Side-chain changes in a minibinder against XerD

The starting design was an 81-residue helical minibinder that laid its second helix across a largely helical surface of the site-specific recombinase XerD from Bacillaceae. All structures and outcomes here came from predictions of the interface, and no affinity was measured.

Target sequence: MAMRNHLLFKLLATTGMRRSEIVELTWKQIDLSNNTIRIYGKGKKERLLPLHPMVVPLIKSYMGSLEEYQLHPSQPVFLNKNGKKLNPRGLHKIFIFI

Starting binder: MSLFFSGPEAERQEREFSRRVLREAKRLARENGLSEDEYLDAYWQGMVAVAAYVLLYEASVEETIEVFLRAFEAKIEEIRQ

In silico complex, binder last:
Amino acid sequence: MAMRNHLLFKLLATTGMRRSEIVELTWKQIDLSNNTIRIYGKGKKERLLPLHPMVVPLIKSYMGSLEEYQLHPSQPVFLNKNGKKLNPRGLHKIFIFI
Amino acid sequence: MSLFFSGPEAERQEREFSRRVLREAKRLARENGLSEDEYLDAYWQGMVAVAAYVLLYEASVEETIEVFLRAFEAKIEEIRQ
């Protein structure tokens, strides 16, 4: 979970992604050959952003912590403790440090 | 390790931040009649603002709370329009 949370934090800081965009993010949207991320926005709009240099190693570290089949391109990037897609309430809890 | 703070008190500072912003965010959400989804979006905007801020600045607990609440309240104002 620590690797996931650090990636999430730095990705937010460098991209400003919306809550829904994080929930729906899949591995297919991340291109580590070109260090880019494709984000599907409102109204069929998509944007291609460079991955900040500090984010790239966090992505690779998080990928390395996951089981092989969870890396399928259509799988969600951000998973809860049960290996399922992280929902909006789960995202909220990540930033509650009590 | 701490997401927002560095040094030996970082985890204590994160807990203080979280406790205070959660209290204020819930109060503001209630006062403004926010739905759960609106509350979660406003909280998200507060967190994005702090995340971006601490990328550039070594910030005190007070500064991070202020940054959070400013963004949270700005989202409420947007919703009320």

At the center, binder W44 sat among target L12, R18, R19, I22, L91 and F95 and hydrogen-bonded to the backbone of target M17. To one side, binder Y39, L40 and Y43 gathered around target H92, while binder E36 paired with target R89, and binder D37 and D41 with target R19. To the other, binder V48, A51 and L55 covered target L12, A13 and M54. The binder's N-terminal loop and first helix supplied flanking contacts. Each round began from the best design so far, called the parent sequence.

Round 1. L40->S with A51->V was strongly disfavored by the calculation. Binder L40 had rested against target R19 and H92, and binder A51 against target A13. No reliable pose emerged, so lost nonpolar surface at 40 and crowding at 51 were only possible explanations.

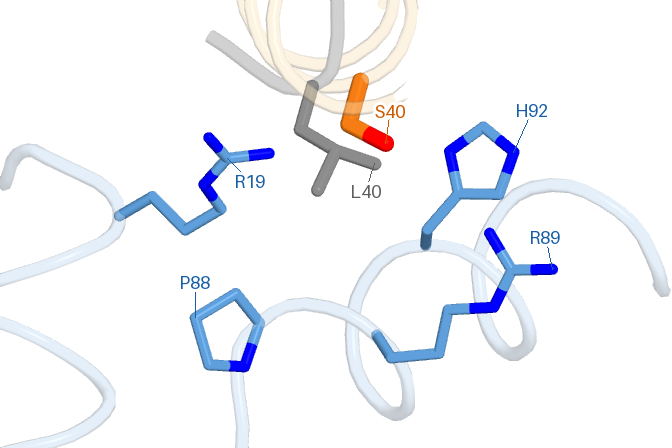
L40->S is shown with the old side chain gray, the new one orange, and target R19, P88, R89 and H92 blue. These views use one predicted model apiece and draw its polar contacts as dashes; the text follows the consensus of the predictions, so the two can differ.

Round 2. The calculation disfavored binder R19->L with Y43->D. The new leucine reached target I98. Aspartate hydrogen-bonded to target H92 but gave up the tyrosine's contact with target F95, and contacts with target H6 and I96 lapsed elsewhere. A short acid was probably a poor substitute for aromatic packing.

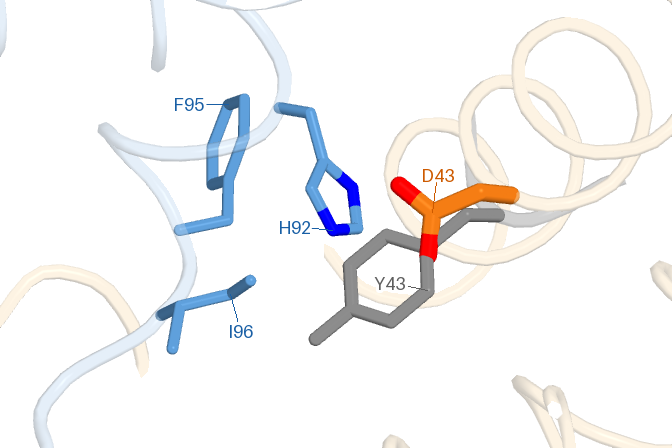
Y43->D is shown beside target H92, F95 and I96.

Round 3. E36->R and W44->G together were heavily disfavored, and the binder could not be placed with confidence. Glycine removed the central ring, while arginine put a positive charge where glutamate had paired with target R89. Either could have been enough.

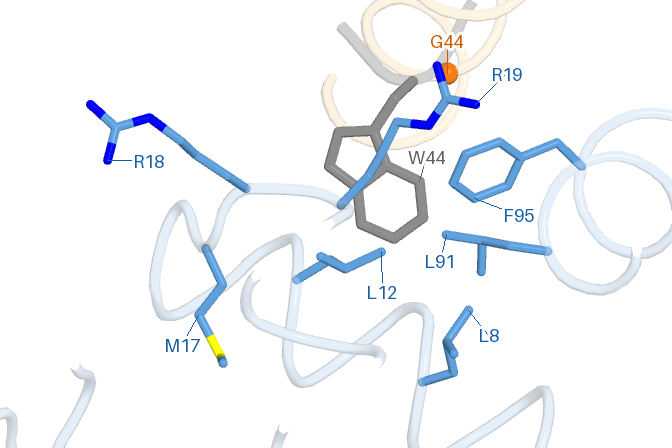
W44->G appears among target L12, M17, R18, R19, L91 and F95.

Round 4. Pairing E14->W with Y39->N was strongly disfavored. Tryptophan gave position 14 new contacts with target F95 and I98, but asparagine lost the tyrosine's hold on target H92, and binder L3 left target H6. The added packing apparently did not offset the losses.

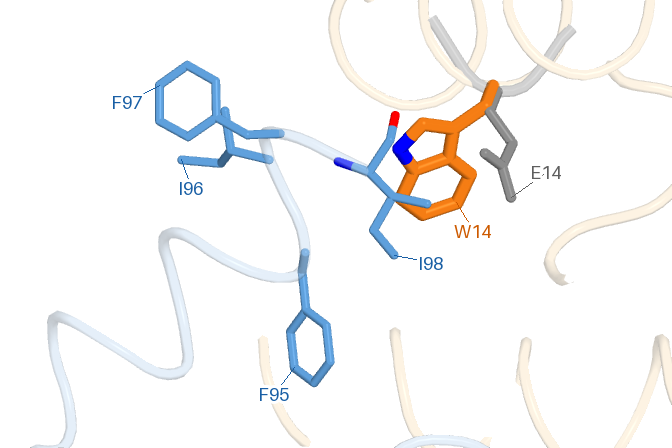
E14->W is drawn with target F95 through I98.

Round 5. E14->D plus S18->H was disfavored. Histidine traded the serine's contact with target I96 for one with I98 and a hydrogen bond to the target F95 backbone, while aspartate only grazed I98. These contacts did not readily explain the decline.

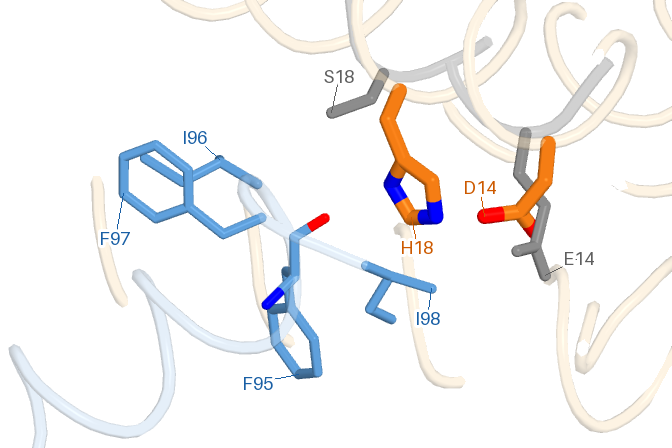
S18->H and E14->D appear beside target F95 through I98.

Round 6. With L40->Q and V48->I, the design was strongly disfavored and had no dependable pose. Glutamine made the contact with target R19 and H92 more polar, and isoleucine added bulk by target L12. As in round 1, losing binder L40 was a plausible but unisolated cause.

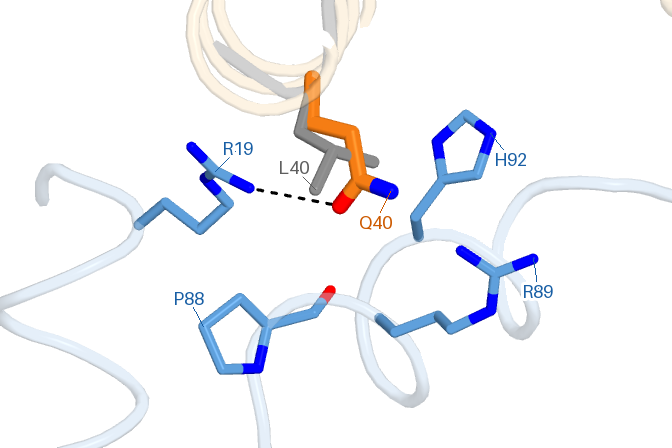
L40->Q is shown with target R19, P88, R89 and H92.

Round 7. The calculation strongly disfavored S18->M with D37->Y. Methionine lay against target F95, but tyrosine scarcely reached target R19, where aspartate had made both a salt bridge and a backbone hydrogen bond. Losing that pairing was the likelier cost.

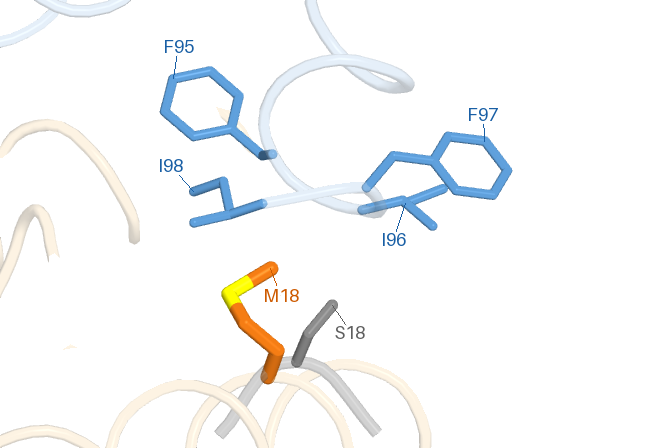
S18->M is drawn near target F95 through I98.

Round 8. M1->A with V48->L was neither favored nor disfavored, so the parent sequence stayed. Alanine dropped a faint contact with target H6, while leucine kept target L12 and added G16. Position 48 seemed to have room for a somewhat larger aliphatic group.

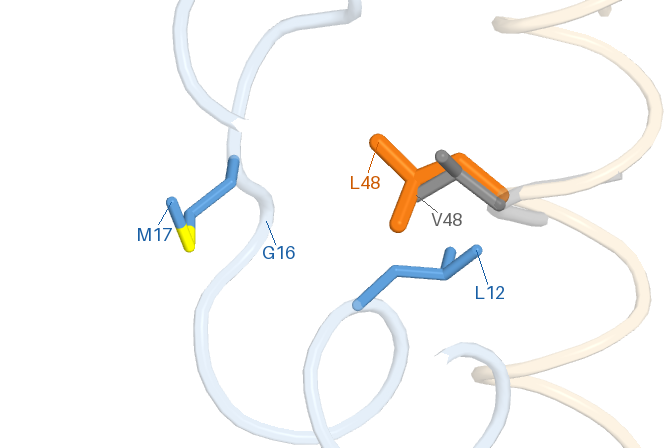
V48->L appears with target L12, G16 and M17.

Round 9. E36->K combined with A51->R was heavily disfavored, leaving no trustworthy pose. Lysine may have repelled target R89, the glutamate's former partner, and a long, charged arginine probably fitted badly where alanine had met target A13.

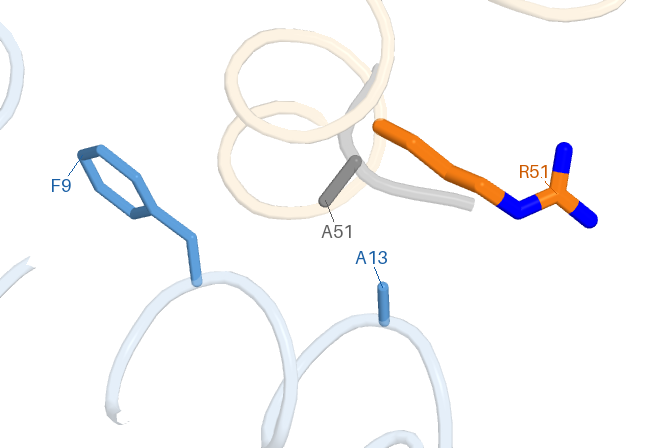
A51->R is shown beside target F9 and A13.

Round 10. The changes A51->M and V54->L were disfavored. Methionine extended beyond target A13 to F9, L12 and F95, but binder F4 lost its own contact with F9. Position 54 made no lasting contact either way. The larger residue at 51 may have displaced existing packing.

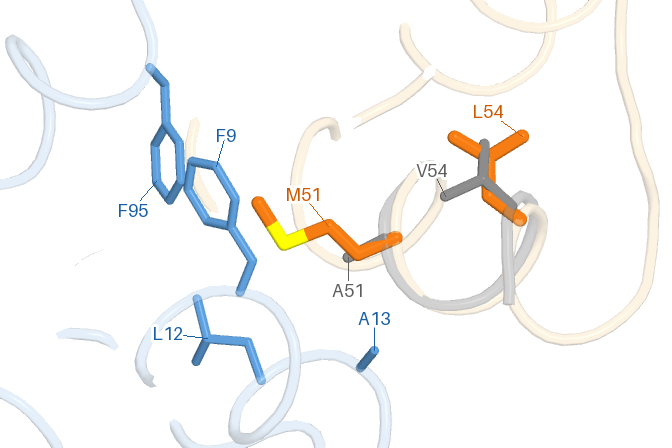
A51->M and V54->L are drawn with target F9, L12, A13 and F95.

Round 11. L3->E with L55->F was strongly favored and became the parent sequence. Glutamate kept the contacts with target H6 and F9 and added a hydrogen bond to H6. Phenylalanine retained target A13 and M54 and spread onto K10, T14 and H52, while binder M47 gained target F97. The new bond, the broader coverage or both could have accounted for the gain.

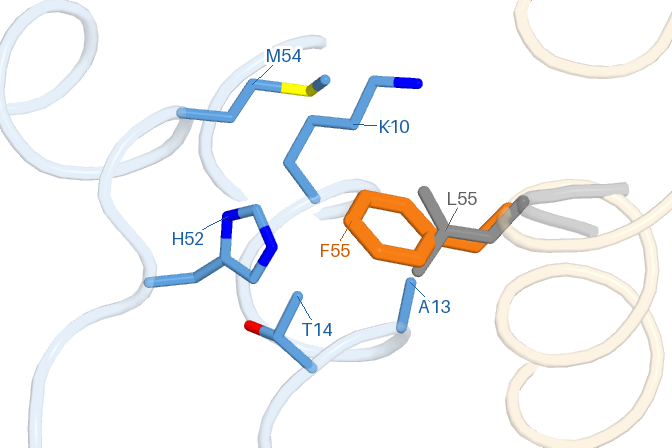
L55->F appears among target K10, A13, T14, H52 and M54.

Round 12. The calculation favored F4->L with V54->T, and both were carried forward. Leucine touched target F9 and F97 just as phenylalanine had, and position 54 still had no steady partner. The contacts left this improvement unexplained.

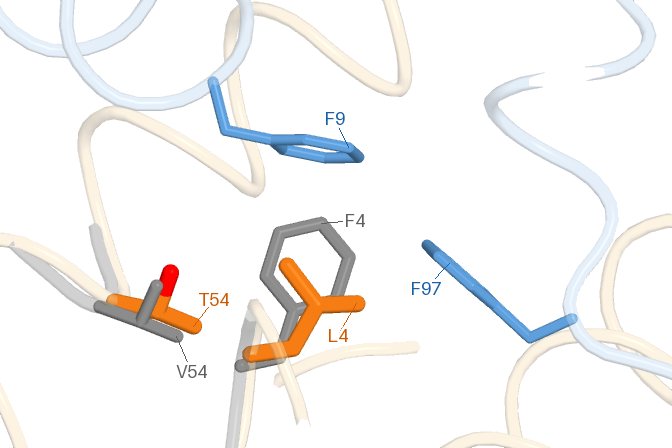
F4->L and V54->T are shown with target F9 and F97.

Round 13. A10->G and W44->Y together were favored and entered the parent sequence. Tyrosine gave up target I22 but packed against M17, kept the hydrogen bond to its backbone and added another to the target R18 backbone. Binder L40 and D41 also gained packing against target R89 and R19, respectively. Position 10 stayed out of contact, so the phenol's fit to this partly polar pocket was the more plausible cause, though it was not tested alone.

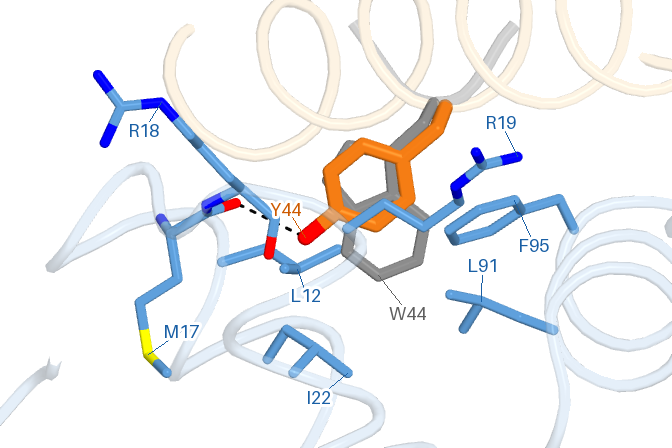
W44->Y is drawn among target L12, M17, R18, R19, I22, L91 and F95.

Round 14. The calculation was indifferent to L4->F with D37->E, and neither was kept. Position 4 still met target F9 and F97. Glutamate preserved the salt bridge to target R19, although the backbone hydrogen bond and binder D41's bridge disappeared. One acidic partner may have sufficed for that arginine.

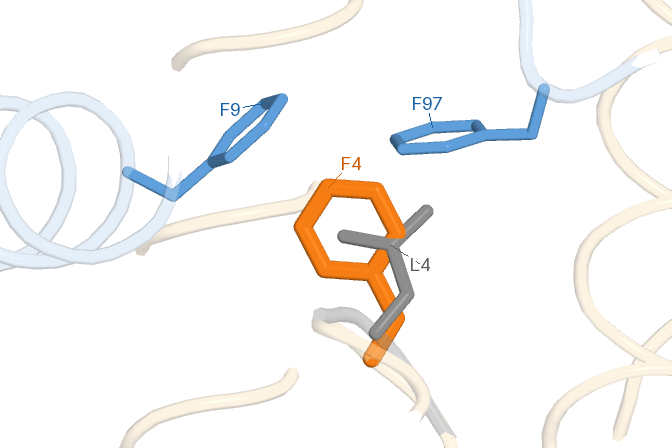
L4->F appears beside target F9 and F97.

Round 15. S18->A plus F55->E came out about even, leaving the parent sequence in place. Alanine lost the serine's hydrogen bond to the target F97 backbone. Glutamate let go of target T14 and H52 but formed a salt bridge with target K10, which may have compensated for the reduced packing.

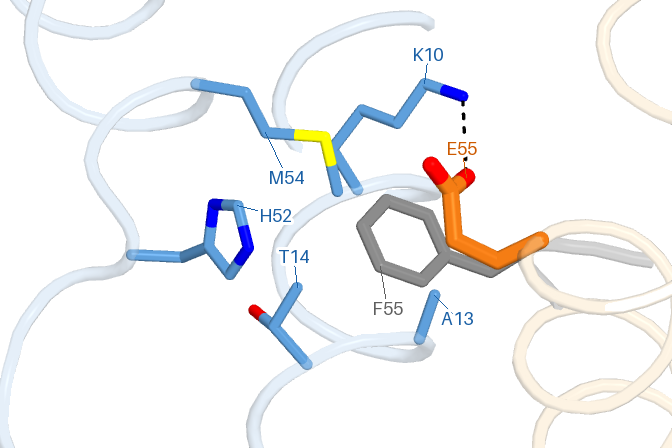
F55->E is shown with target K10, A13, T14, H52 and M54.

Round 16. Y43->K with A71->G was strongly disfavored. Like aspartate in round 2, lysine hydrogen-bonded to target H92 but lost F95, again suggesting that the ring mattered. Binder L4 and E14 also came away from target F97. Glycine, outside the interface, may have loosened the binder's third helix.

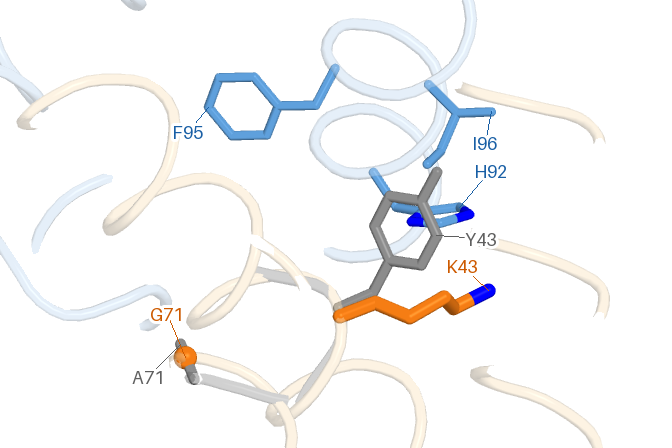
Y43->K and A71->G are drawn with target H92, F95 and I96.

Round 17. The calculation heavily disfavored F17->E with Y44->W. Glutamate settled against target F97, which phenylalanine had only brushed, while tryptophan lacked the tyrosine's contact with target F95 and its bond to the R18 backbone. The binder shifted, and its E3 left target H6 and F9. Since tryptophan had served in earlier parent sequences, the new charge at 17 may have contributed substantially.

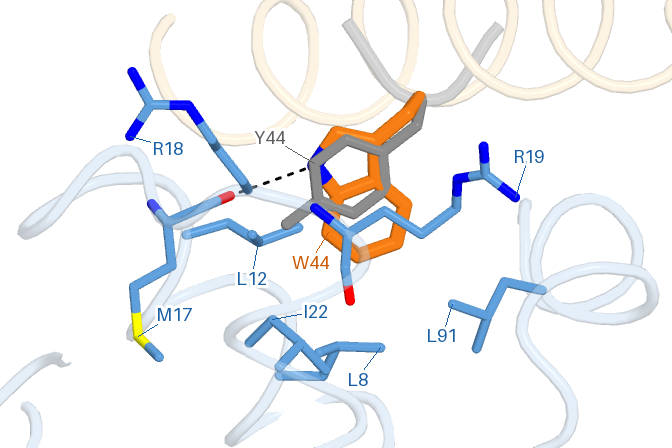
Y44->W appears among target L12, M17, R18, R19, I22 and L91.

Round 18. Combining F17->L with Y44->L was strongly disfavored and gave no credible pose. Leucine could not reproduce the tyrosine hydroxyl's bonding near target M17 and R18 and probably underfilled the pocket. Binder F17 had hardly met target F97, but a role in the binder's own fold remained possible.

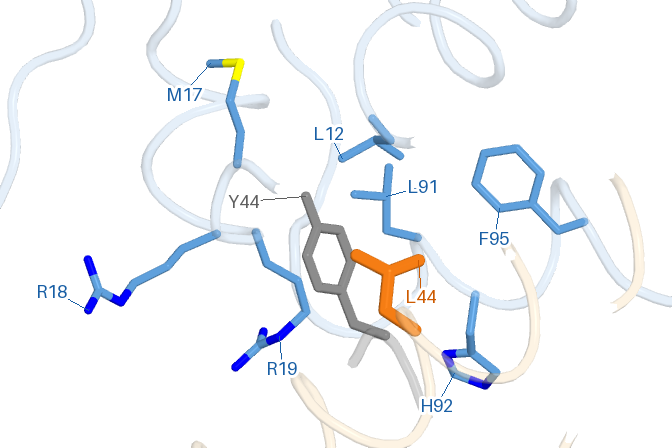
Y44->L is shown among target L12, M17, R18, R19, L91 and F95.

The best design was the one from round 13, carrying L3->E, F4->L, A10->G, W44->Y, V54->T and L55->F. It was strongly favored over the start, and its interface was predicted with confidence.

Final binder: MSELFSGPEGERQEREFSRRVLREAKRLARENGLSEDEYLDAYYQGMVAVAAYTFLYEASVEETIEVFLRAFEAKIEEIRQ

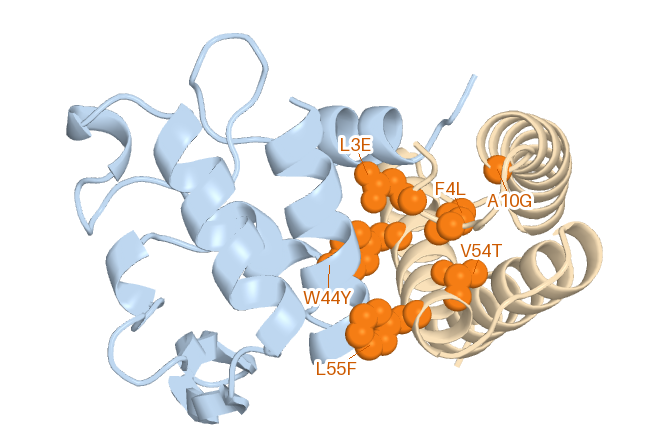
The final complex is shown with the target pale blue, the binder pale orange, and side chains that differ from the start as orange spheres.

The predictions favored an interface carried by the binder's second helix, with an aromatic residue at 44 between target L12, L91 and F95. Tyrosine, which also bonded to the target backbone at M17 and R18, appeared the best fit. Around target H92, the preferred designs kept binder Y39, L40 and Y43, and they faced target R89 and R19 with acids at binder 36, 37 and 41.

Further along, the calculation accepted valine or leucine at binder 48 and preferred designs with a small alanine at 51. Phenylalanine at 55 and glutamate at 3 shared the largest gain, although a glutamate at 55 pairing with target K10 also seemed workable. Either leucine or phenylalanine at binder 4 covered target F9 and F97.

Because changes came in pairs, these preferences were inferences. The predictions argued against removing the rings at binder 39, 43 or 44, making 40 polar, enlarging 51, replacing F17, putting a positive charge at 36 or dropping the acid at 37. New contacts near target I98 did not rescue designs that gave up central ones.